A minibinder for a bacterial alpha/beta fold hydrolase

A binding site that combines greasy side chains with exposed backbone poses two chemical problems at once. Nonpolar surface must be covered closely, while amide and carbonyl groups that lose their water need new hydrogen-bond partners. The site studied here, on a bacterial alpha/beta fold hydrolase, offered leucine and aromatic side chains, several glutamates and an accessible strand edge.

Target sequence: MIGFLVVTNCLAADYAKKQTVIADGHPIAVWSKEVPNPRGVILLHHGRTWSSLPDFDLQVQGEELSLMDGFNEAGFSVWAMDARGYGETPRDESGWNTPNRAAKDVSIVIDWLSRETGRKVHLWGWSMGSMIGQLVTQQYPQHIASLTLFGYPLKVLQR

Starting binder: MALDILSPDELQILIRIVEIMKRISEYLGEPIPAEVEVRPIGSDEALYVYFDKDVNSTRAEVRPL

Folding the sequences together gives this model.
């Protein structure tokens, strides 16, 4: 046994786990960082430019820039989903990801999370993701405990 | 969920998240607002947590929806 292997616990803290959720036949990439006995469950939806890991798990040596790590430090298990055509979620064959399609996909991920954890989900929408979060909450509220808007939400949609 | 009855632990979590958002904005050089608006389902109020530059600290207030 080499002593270098005894420090492997750092790898679990540094890496989000990828899972796939099937939404109406389409694979949705979902990234997670879980804690034991969580206080609650968070789902994050990214903005229009990047995807889940750049927006929510920005890892820069010497910097504290990960929102996912922040949720874990606070005792929450956290998931972040890649919308169609972002990150590791493939584009729809149609090339079309309407707001209603995006909201339906989020609702399917929320239903999956609720079944997996036995909890209602706290939905967080970053920037353009805040518009999708508002639509999801209006159309599919049953497993949502709260909606949080952050980043650059559109003022018209916030008000 | 009025601010007066919010547990200290719940508020501290939101403060920490706002602080991370502030660091991200500074690191990227992007004008990302260091603020969150929490809307509990079924509530007619929202909790608004934000970094106040005038006092260099994070503040919280309750607003009607």
């Amino acid at each position: 046994m080499i002593g270098f292997l005894v420090v492997t616990n750092c790898l679990a803290a540094d890496y989000a786990k990828k899972q796939t959720v099937i939404a109406d036949g389409h694979p949705i990439a979902v990234w997670s960082k879980e804690v034991p006995n969580p206080r609650g469950v968070i789902l994050l939806h990214h903005g229009r430019t990047w995807s889940s890991l750049p927006d929510f798990d920005l890892q820069v040596q010497g910097e504290e820039l990960s929102l996912m790590d922040g949720f874990n430090e606070a005792g929450f298990s956290v998931w972040a989903m890649d919308a169609r055509g972002y990150g590791e979620t493939p584009r729809d064959e149609s090339g079309w990801n309407t707001p209603n399609r995006a909201a339906k996909d989020v609702s399917i991920v929320i239903d999956w999370l609720s079944r997996e954890t036995g909890r209602k989900v706290h939905l967080w929408g970053w920037s353009m993701g805040s518009m999708i979060g508002q639509l999801v909450t209006q159309q599919y509220p049953q497993h949502i405990a709260s909606l949080t808007l952050f980043g650059y939400p559109l003022k018209v949609l916030q008000r | 969920m009025a601010l007066d009855i919010l547990s200290p632990d719940e508020l501290q979590i939101l403060i920490r998240i706002v602080e991370i958002m502030k660091r991200i904005s500074e690191y990227l050089g992007e004008p990302i607002p260091a603020e969150v608006e929490v809307r509990p389902i079924g509530s007619d109020e929202a909790l608004y947590v934000y970094f106040d530059k005038d006092v260099n600290s994070t503040r919280a207030e309750v607003r009607p929806l």

The 65-residue binder laid its first helix across the target's hydrophobic surface and paired its first strand with the target's strand edge. All structures and effects on binding described here were computed, not measured. Each mutant was built from, and compared with, the best binder so far, called the reference.

The first mutant, Pro33Leu with Arg39Phe, was predicted to bind worse. Binder loop residue Pro33 had rested against target Tyr152, whereas leucine found no lasting partner. On the binder strand, Phe39 kept the backbone hydrogen bond to target Leu147 and added contact with Leu147 and Leu149. The added nonpolar contact was evidently not enough, though either edit could have caused the decline.

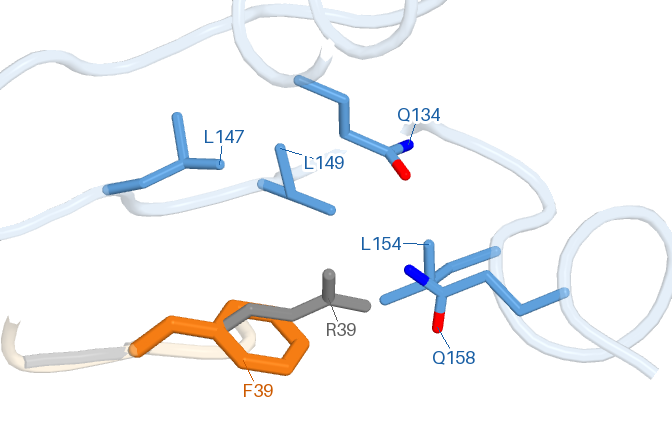
Arg39Phe near target Leu147 and Leu149, with the old side chain gray, the new one orange and target residues blue. Here and below, any dashes link polar atoms that lie close in one sampled model; the description keeps to bonds found in a majority of the models.

Pro31Lys with Arg39Ser also reduced predicted binding. Neither residue at binder loop position 31 steadily engaged the target. Ser39 retained the backbone bond to target Leu147, and binder Ile41 gained contact with target Thr137, so the contacts did not explain the result.

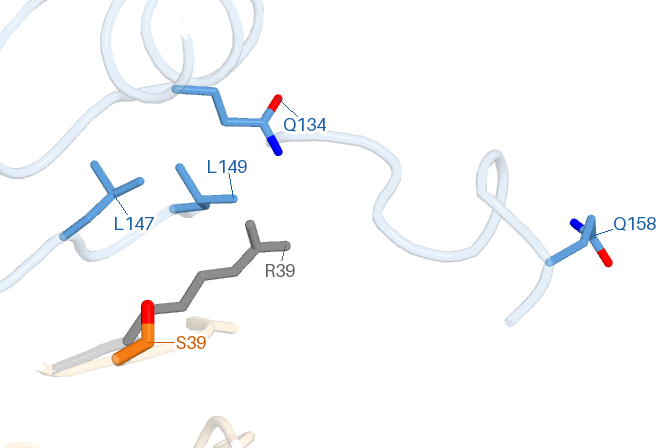
Arg39Ser near target Gln134, Leu147 and Leu149.

Ile17Val was expected to reduce affinity. From the binder helix, Ile17 had reached target Leu67, Gly70, Phe71 and Trp124. Valine, one carbon smaller, no longer reached Gly70, and binder Ile24 and Val36 lost touch with target Leu67 and Trp124, respectively. Although binder Ile13 gained target Phe71, the hydrophobic patch was probably less well filled.

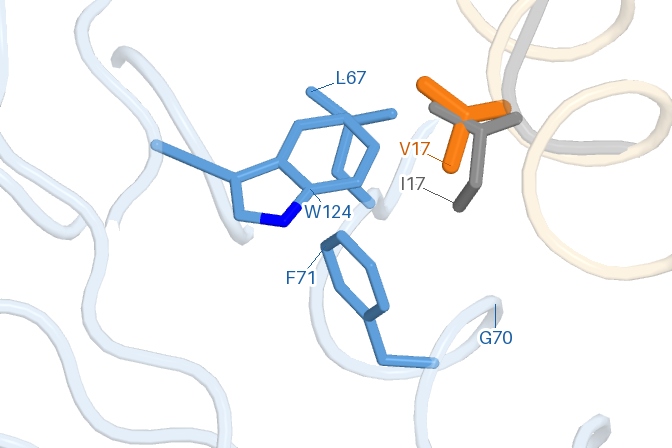
Ile17Val among target Leu67, Gly70, Phe71 and Trp124.

Asp9Glu left predicted binding essentially unchanged. The longer side chain turned a glancing approach from the binder helix to the target's own Arg39 into a real contact, while binder Arg16 lost its salt bridge to target Glu73. The two changes may have offset each other.

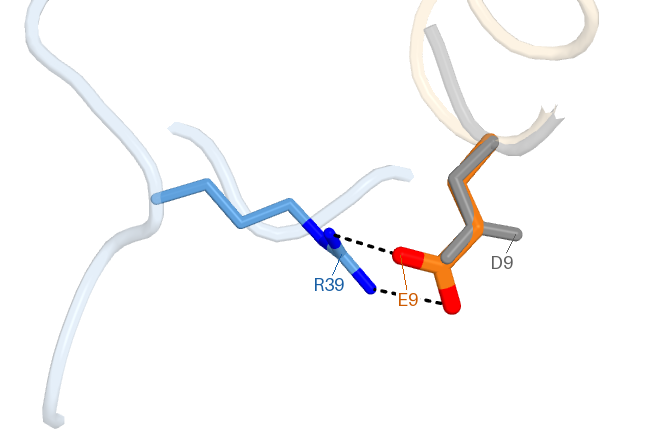
Asp9Glu beside target Arg39.

With Ile20Val, predicted binding was reduced. This binder helix position still touched target Leu65 and Leu67, and binder Arg23 gained a hydrogen bond to the backbone of target Glu64. No contact was lost outright, but the smaller side chain plausibly buried less of the leucines.

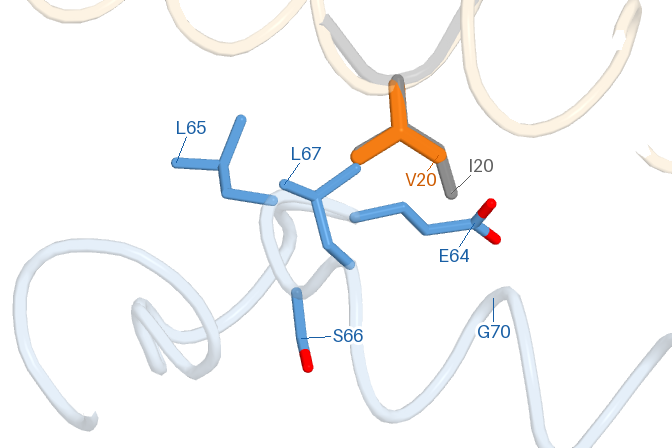
Ile20Val beside target Leu65 and Leu67.

The mutant carrying Ile17Met and Arg39Tyr was predicted to bind worse. Methionine kept all the isoleucine's partners, and tyrosine lay against target Leu147 and Leu149 with the backbone bond intact. Along the binder helix, however, Ile20 lost target Leu65 and Ile24 lost target Leu67, suggesting a looser fit that could not be assigned to either edit.

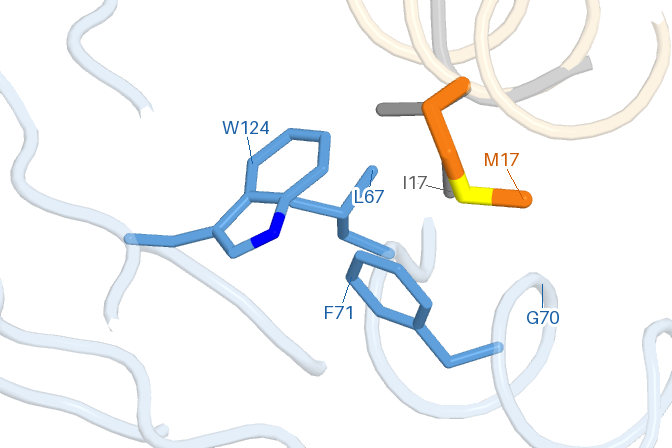
Ile17Met among target Leu67, Gly70, Phe71 and Trp124.

Tyr27Gln with Arg39Tyr was likewise expected to reduce affinity. The ring of binder helix residue Tyr27 had covered Val60, Glu63 and Leu65 in a target loop, whereas glutamine only grazed Leu58 and Leu65. Tyr39 again met target Leu147 and Leu149, but other contacts lapsed, including the salt bridge from binder Arg16 to target Glu73. Losing the broad ring at position 27 may have contributed.

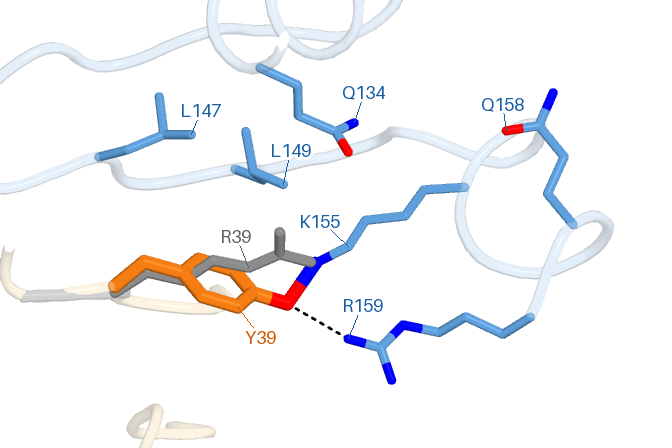
Arg39Tyr near target Gln134, Leu147 and Leu149.

Predicted binding was also reduced by Leu14Ile with Ile17Leu. Both binder helix positions kept their partners, including target Trp124, but binder Ile24 lost target Leu67 and binder Pro33 lost target Tyr152. These isomers differ only in branching, so a change of shape may have shifted neighboring contacts.

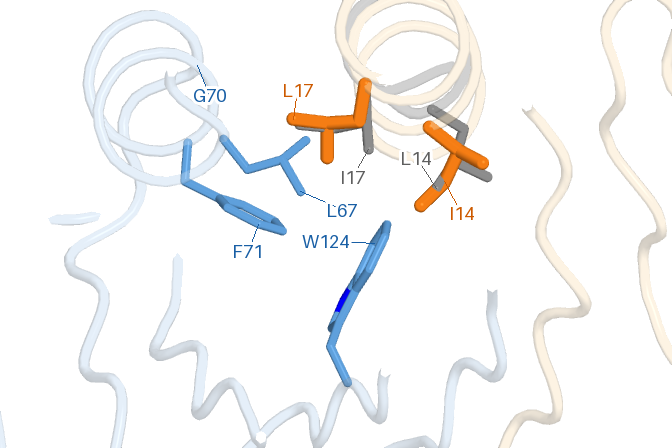
Leu14Ile and Ile17Leu near target Leu67, Phe71 and Trp124.

Tyr27Met with Glu37His was predicted to bind far worse. The edits replaced both the ring covering the target loop and the binder strand residue whose backbone bonded to target Leu149. The binder could no longer be placed reliably, leaving no new contacts to interpret.

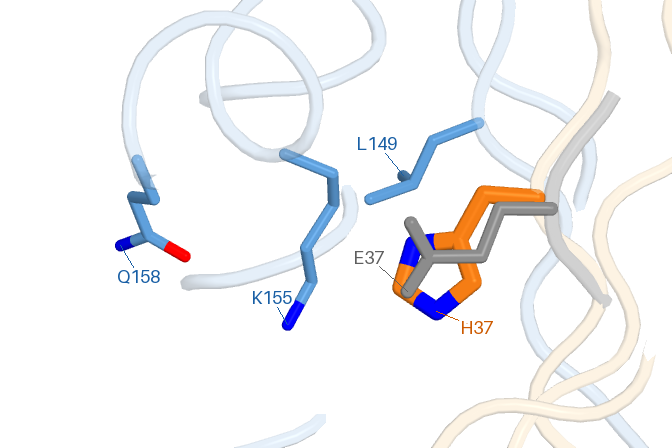
Glu37His near target Leu149, Lys155 and Gln158.

Tyr27Asp with Glu37Ile was expected to reduce affinity sharply, and again no dependable binding arrangement emerged. A small carboxylate would be a poor substitute for a ring lying against target Val60, Leu65 and the acidic Glu63, but its effect could not be separated from that of the strand edit.

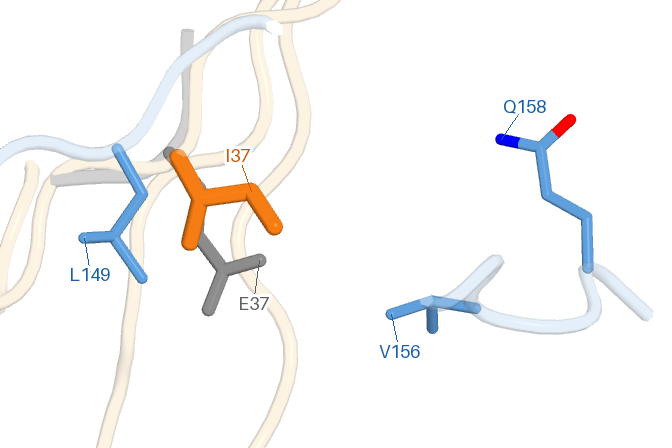
Glu37Ile near target Leu149, Val156 and Gln158.

For Arg23Thr with Leu28Tyr, both in the binder helix, predicted binding was reduced. Arg23 had formed a salt bridge with target Glu64, which the short, neutral threonine hardly reached. Position 28 exchanged target Trp50 for Leu58, and binder Ile20 and Pro33 lost target Leu65 and Tyr152, respectively. The missing charge pair was one plausible cause.

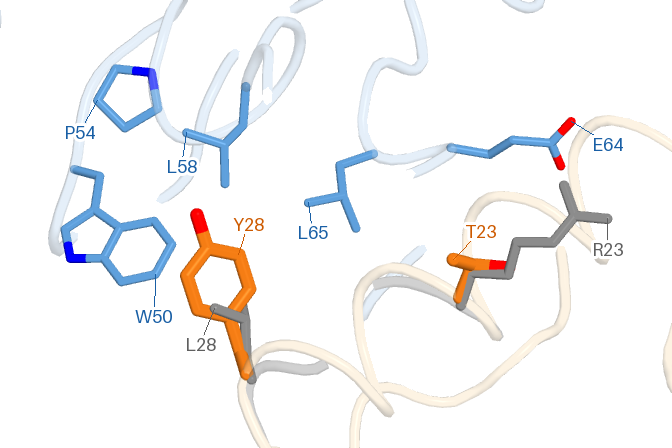
Arg23Thr and Leu28Tyr near target Trp50, Leu58, Glu64 and Leu65.

Ile13Thr was expected to enhance affinity, and this mutant became the reference. Isoleucine in the binder helix had touched target Ala74 and Phe76; threonine kept both and added Phe71. Binder Arg16 gave up its salt bridge to target Glu64 and met Gly70, while binder Arg23 gained a hydrogen bond to the Glu64 backbone. The smaller branched residue may have let the helix settle more comfortably.

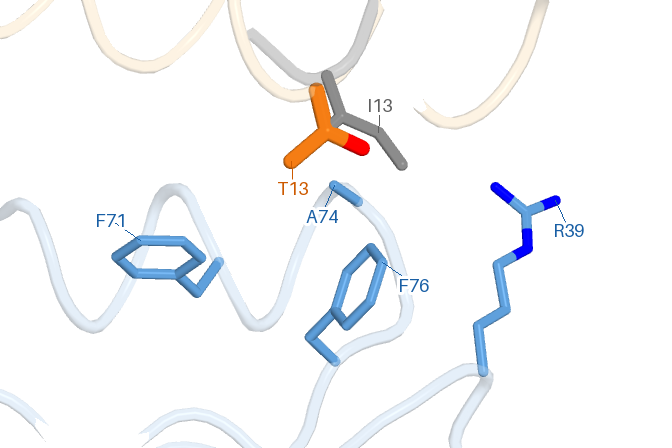
Ile13Thr beside target Phe71, Ala74 and Phe76.

Adding Ile24Gln and Val38Thr improved predicted binding, and both edits joined Ile13Thr in the reference. In the binder helix, Ile24 had touched target Leu65 and Leu67; glutamine stayed against Leu65 and hydrogen-bonded to its backbone. In the binder strand, threonine replaced valine's nonpolar contact with target Thr148 by a hydrogen bond. Satisfying these polar groups seemed to outweigh small losses, such as that between binder Ile17 and target Gly70, though neither edit was tested alone.

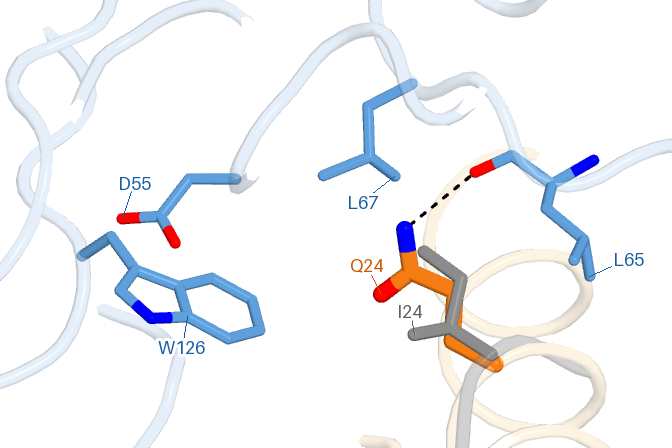
Ile24Gln near target Asp55, Leu65, Leu67 and Trp126.

Arg39Ala was predicted to bind far worse than this reference. The backbone bond to target Leu147 survived, but binder Pro33 lost target Pro153, binder Glu35 lost its hydrogen bond to the backbone of target Leu154, and binder Val36 lost target Thr148. The arginine may have steadied the strand indirectly, since its side chain had no evident target partner to account for so large an effect.

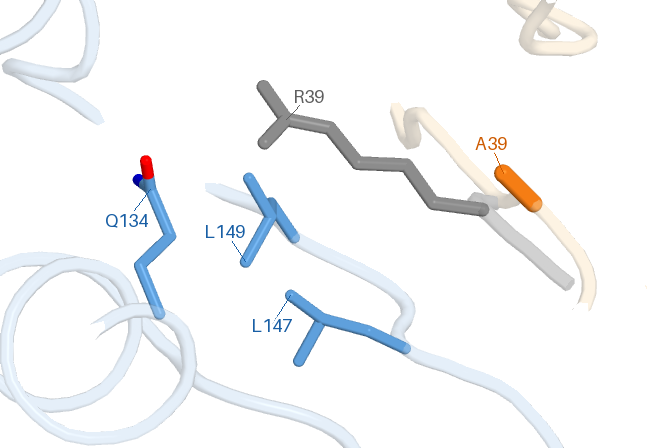
Arg39Ala near target Gln134, Leu147 and Leu149.

When Asp9Glu was tried on this reference, predicted binding was about the same. Binder Asp9 now formed a salt bridge with target Arg39, and glutamate kept the contact without the bridge. That charge pair apparently contributed little, and aspartate was retained.

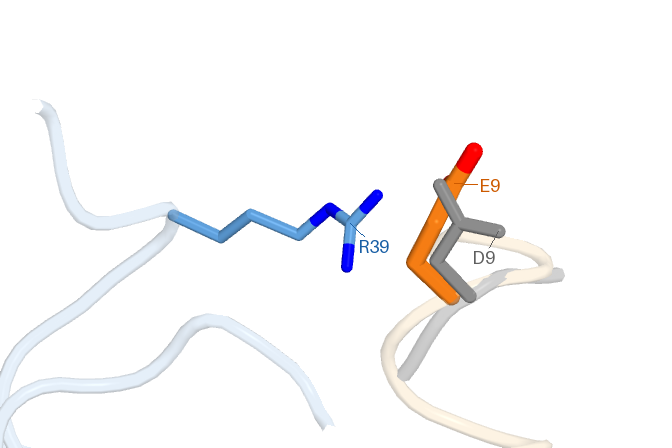
Asp9Glu beside target Arg39.

Val36Leu with Arg39Ala greatly reduced predicted binding. On the binder strand, leucine kept target Thr148 but traded Phe150 for Trp124, while Ala39 held the backbone bond to target Leu147. Because Arg39Ala alone had caused a large decline, little could be concluded about the leucine.

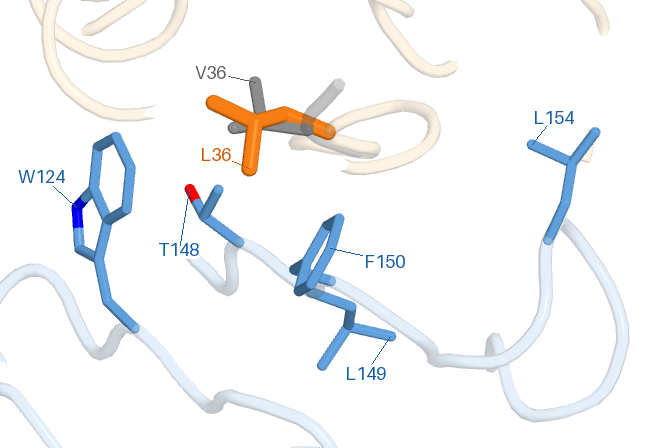
Val36Leu among target Trp124, Thr148 and Phe150.

Ile17Met with Arg39Ala was also predicted to bind far worse. Methionine regained target Gly70, and binder Gln24 and Thr38 added hydrogen bonds to the backbones of target Asp55 and Leu147, but binder Arg16 lost target Gly70 and Glu73. Ala39 kept its backbone bond, yet was the likelier cause, given its effect alone.

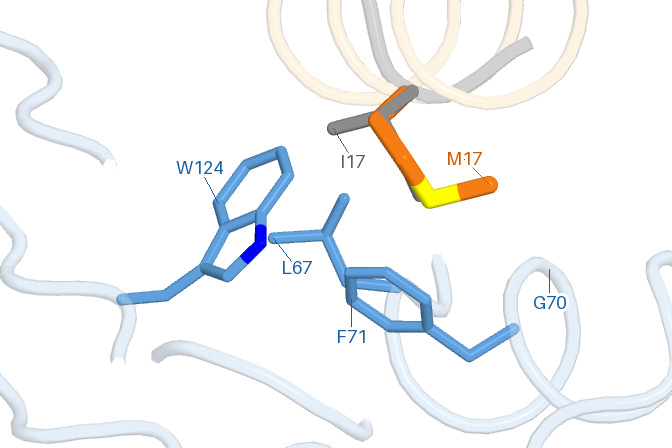
Ile17Met among target Leu67, Gly70, Phe71 and Trp124.

Ile17Met with Met21Leu made no appreciable difference to predicted binding, and the reference stayed. Met17 again reached target Gly70, while the next turn of the binder helix, at position 21, kept target Phe150 and exchanged Trp126 for Leu67. The patch seemed to accept another arrangement of similar nonpolar bulk.

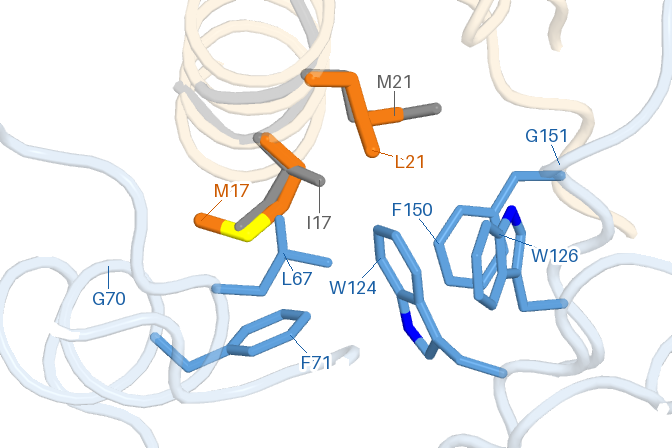
Ile17Met and Met21Leu near target Leu67, Trp124, Trp126 and Phe150.

Leu6Val was expected to reduce affinity greatly. Leu6, in the loop before the binder helix, had made no steady contact with the target, yet the mutant could not be positioned with confidence. Interface contacts offered no explanation; the leucine may have supported the binder's own fold.

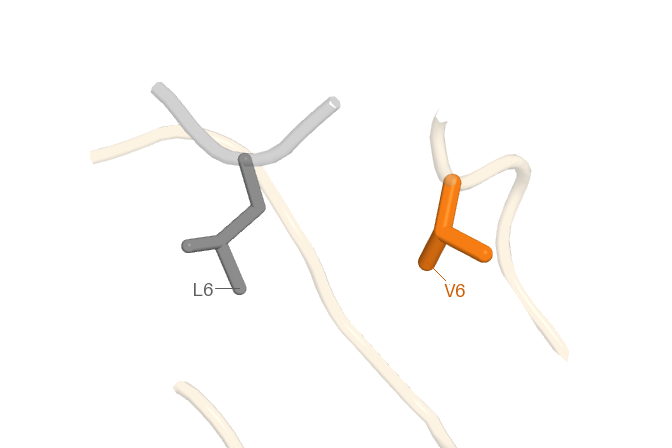
Leu6Val, with the mutant laid onto the reference pose and no target residue close enough to be drawn.

The best design therefore carried Ile13Thr, Ile24Gln and Val38Thr. It was predicted to bind far better than the starting binder, with a confidently modelled interface.

Final binder: MALDILSPDELQTLIRIVEIMKRQSEYLGEPIPAEVETRPIGSDEALYVYFDKDVNSTRAEVRPL

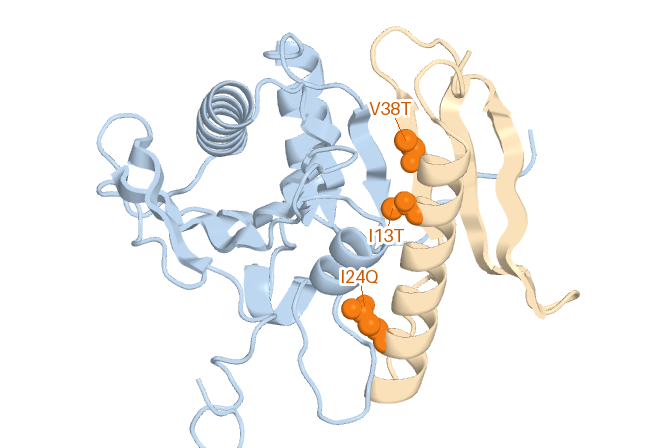
The final complex, with the target pale blue, the binder pale orange and side chains that differ from the start as orange spheres.

For this target, the predictions favored a helix with ample nonpolar side chains at binder positions 14, 17, 20 and 21, covering target Leu65, Leu67, Phe71, Trp124, Trp126 and Phe150. Valine appeared too small at 17 and 20, whereas the compact threonine suited position 13. Around that core, the favored design had Tyr27 over the target loop and Arg16 and Arg23 facing target Glu73 and Glu64. Hydrogen-bonding glutamine at 24 and threonine at 38 were favored as a pair.

The predictions also favored keeping the binder's backbone pairing through Glu37, Arg39 and Ile41 with target Leu149, Leu147 and Ala145. They argued most directly against cutting binder Arg39 to alanine or shortening Leu6 to valine, although neither side chain had an evident partner on the target. Replacing Tyr27 or Glu37 also looked unfavorable, but that evidence came only from combined edits.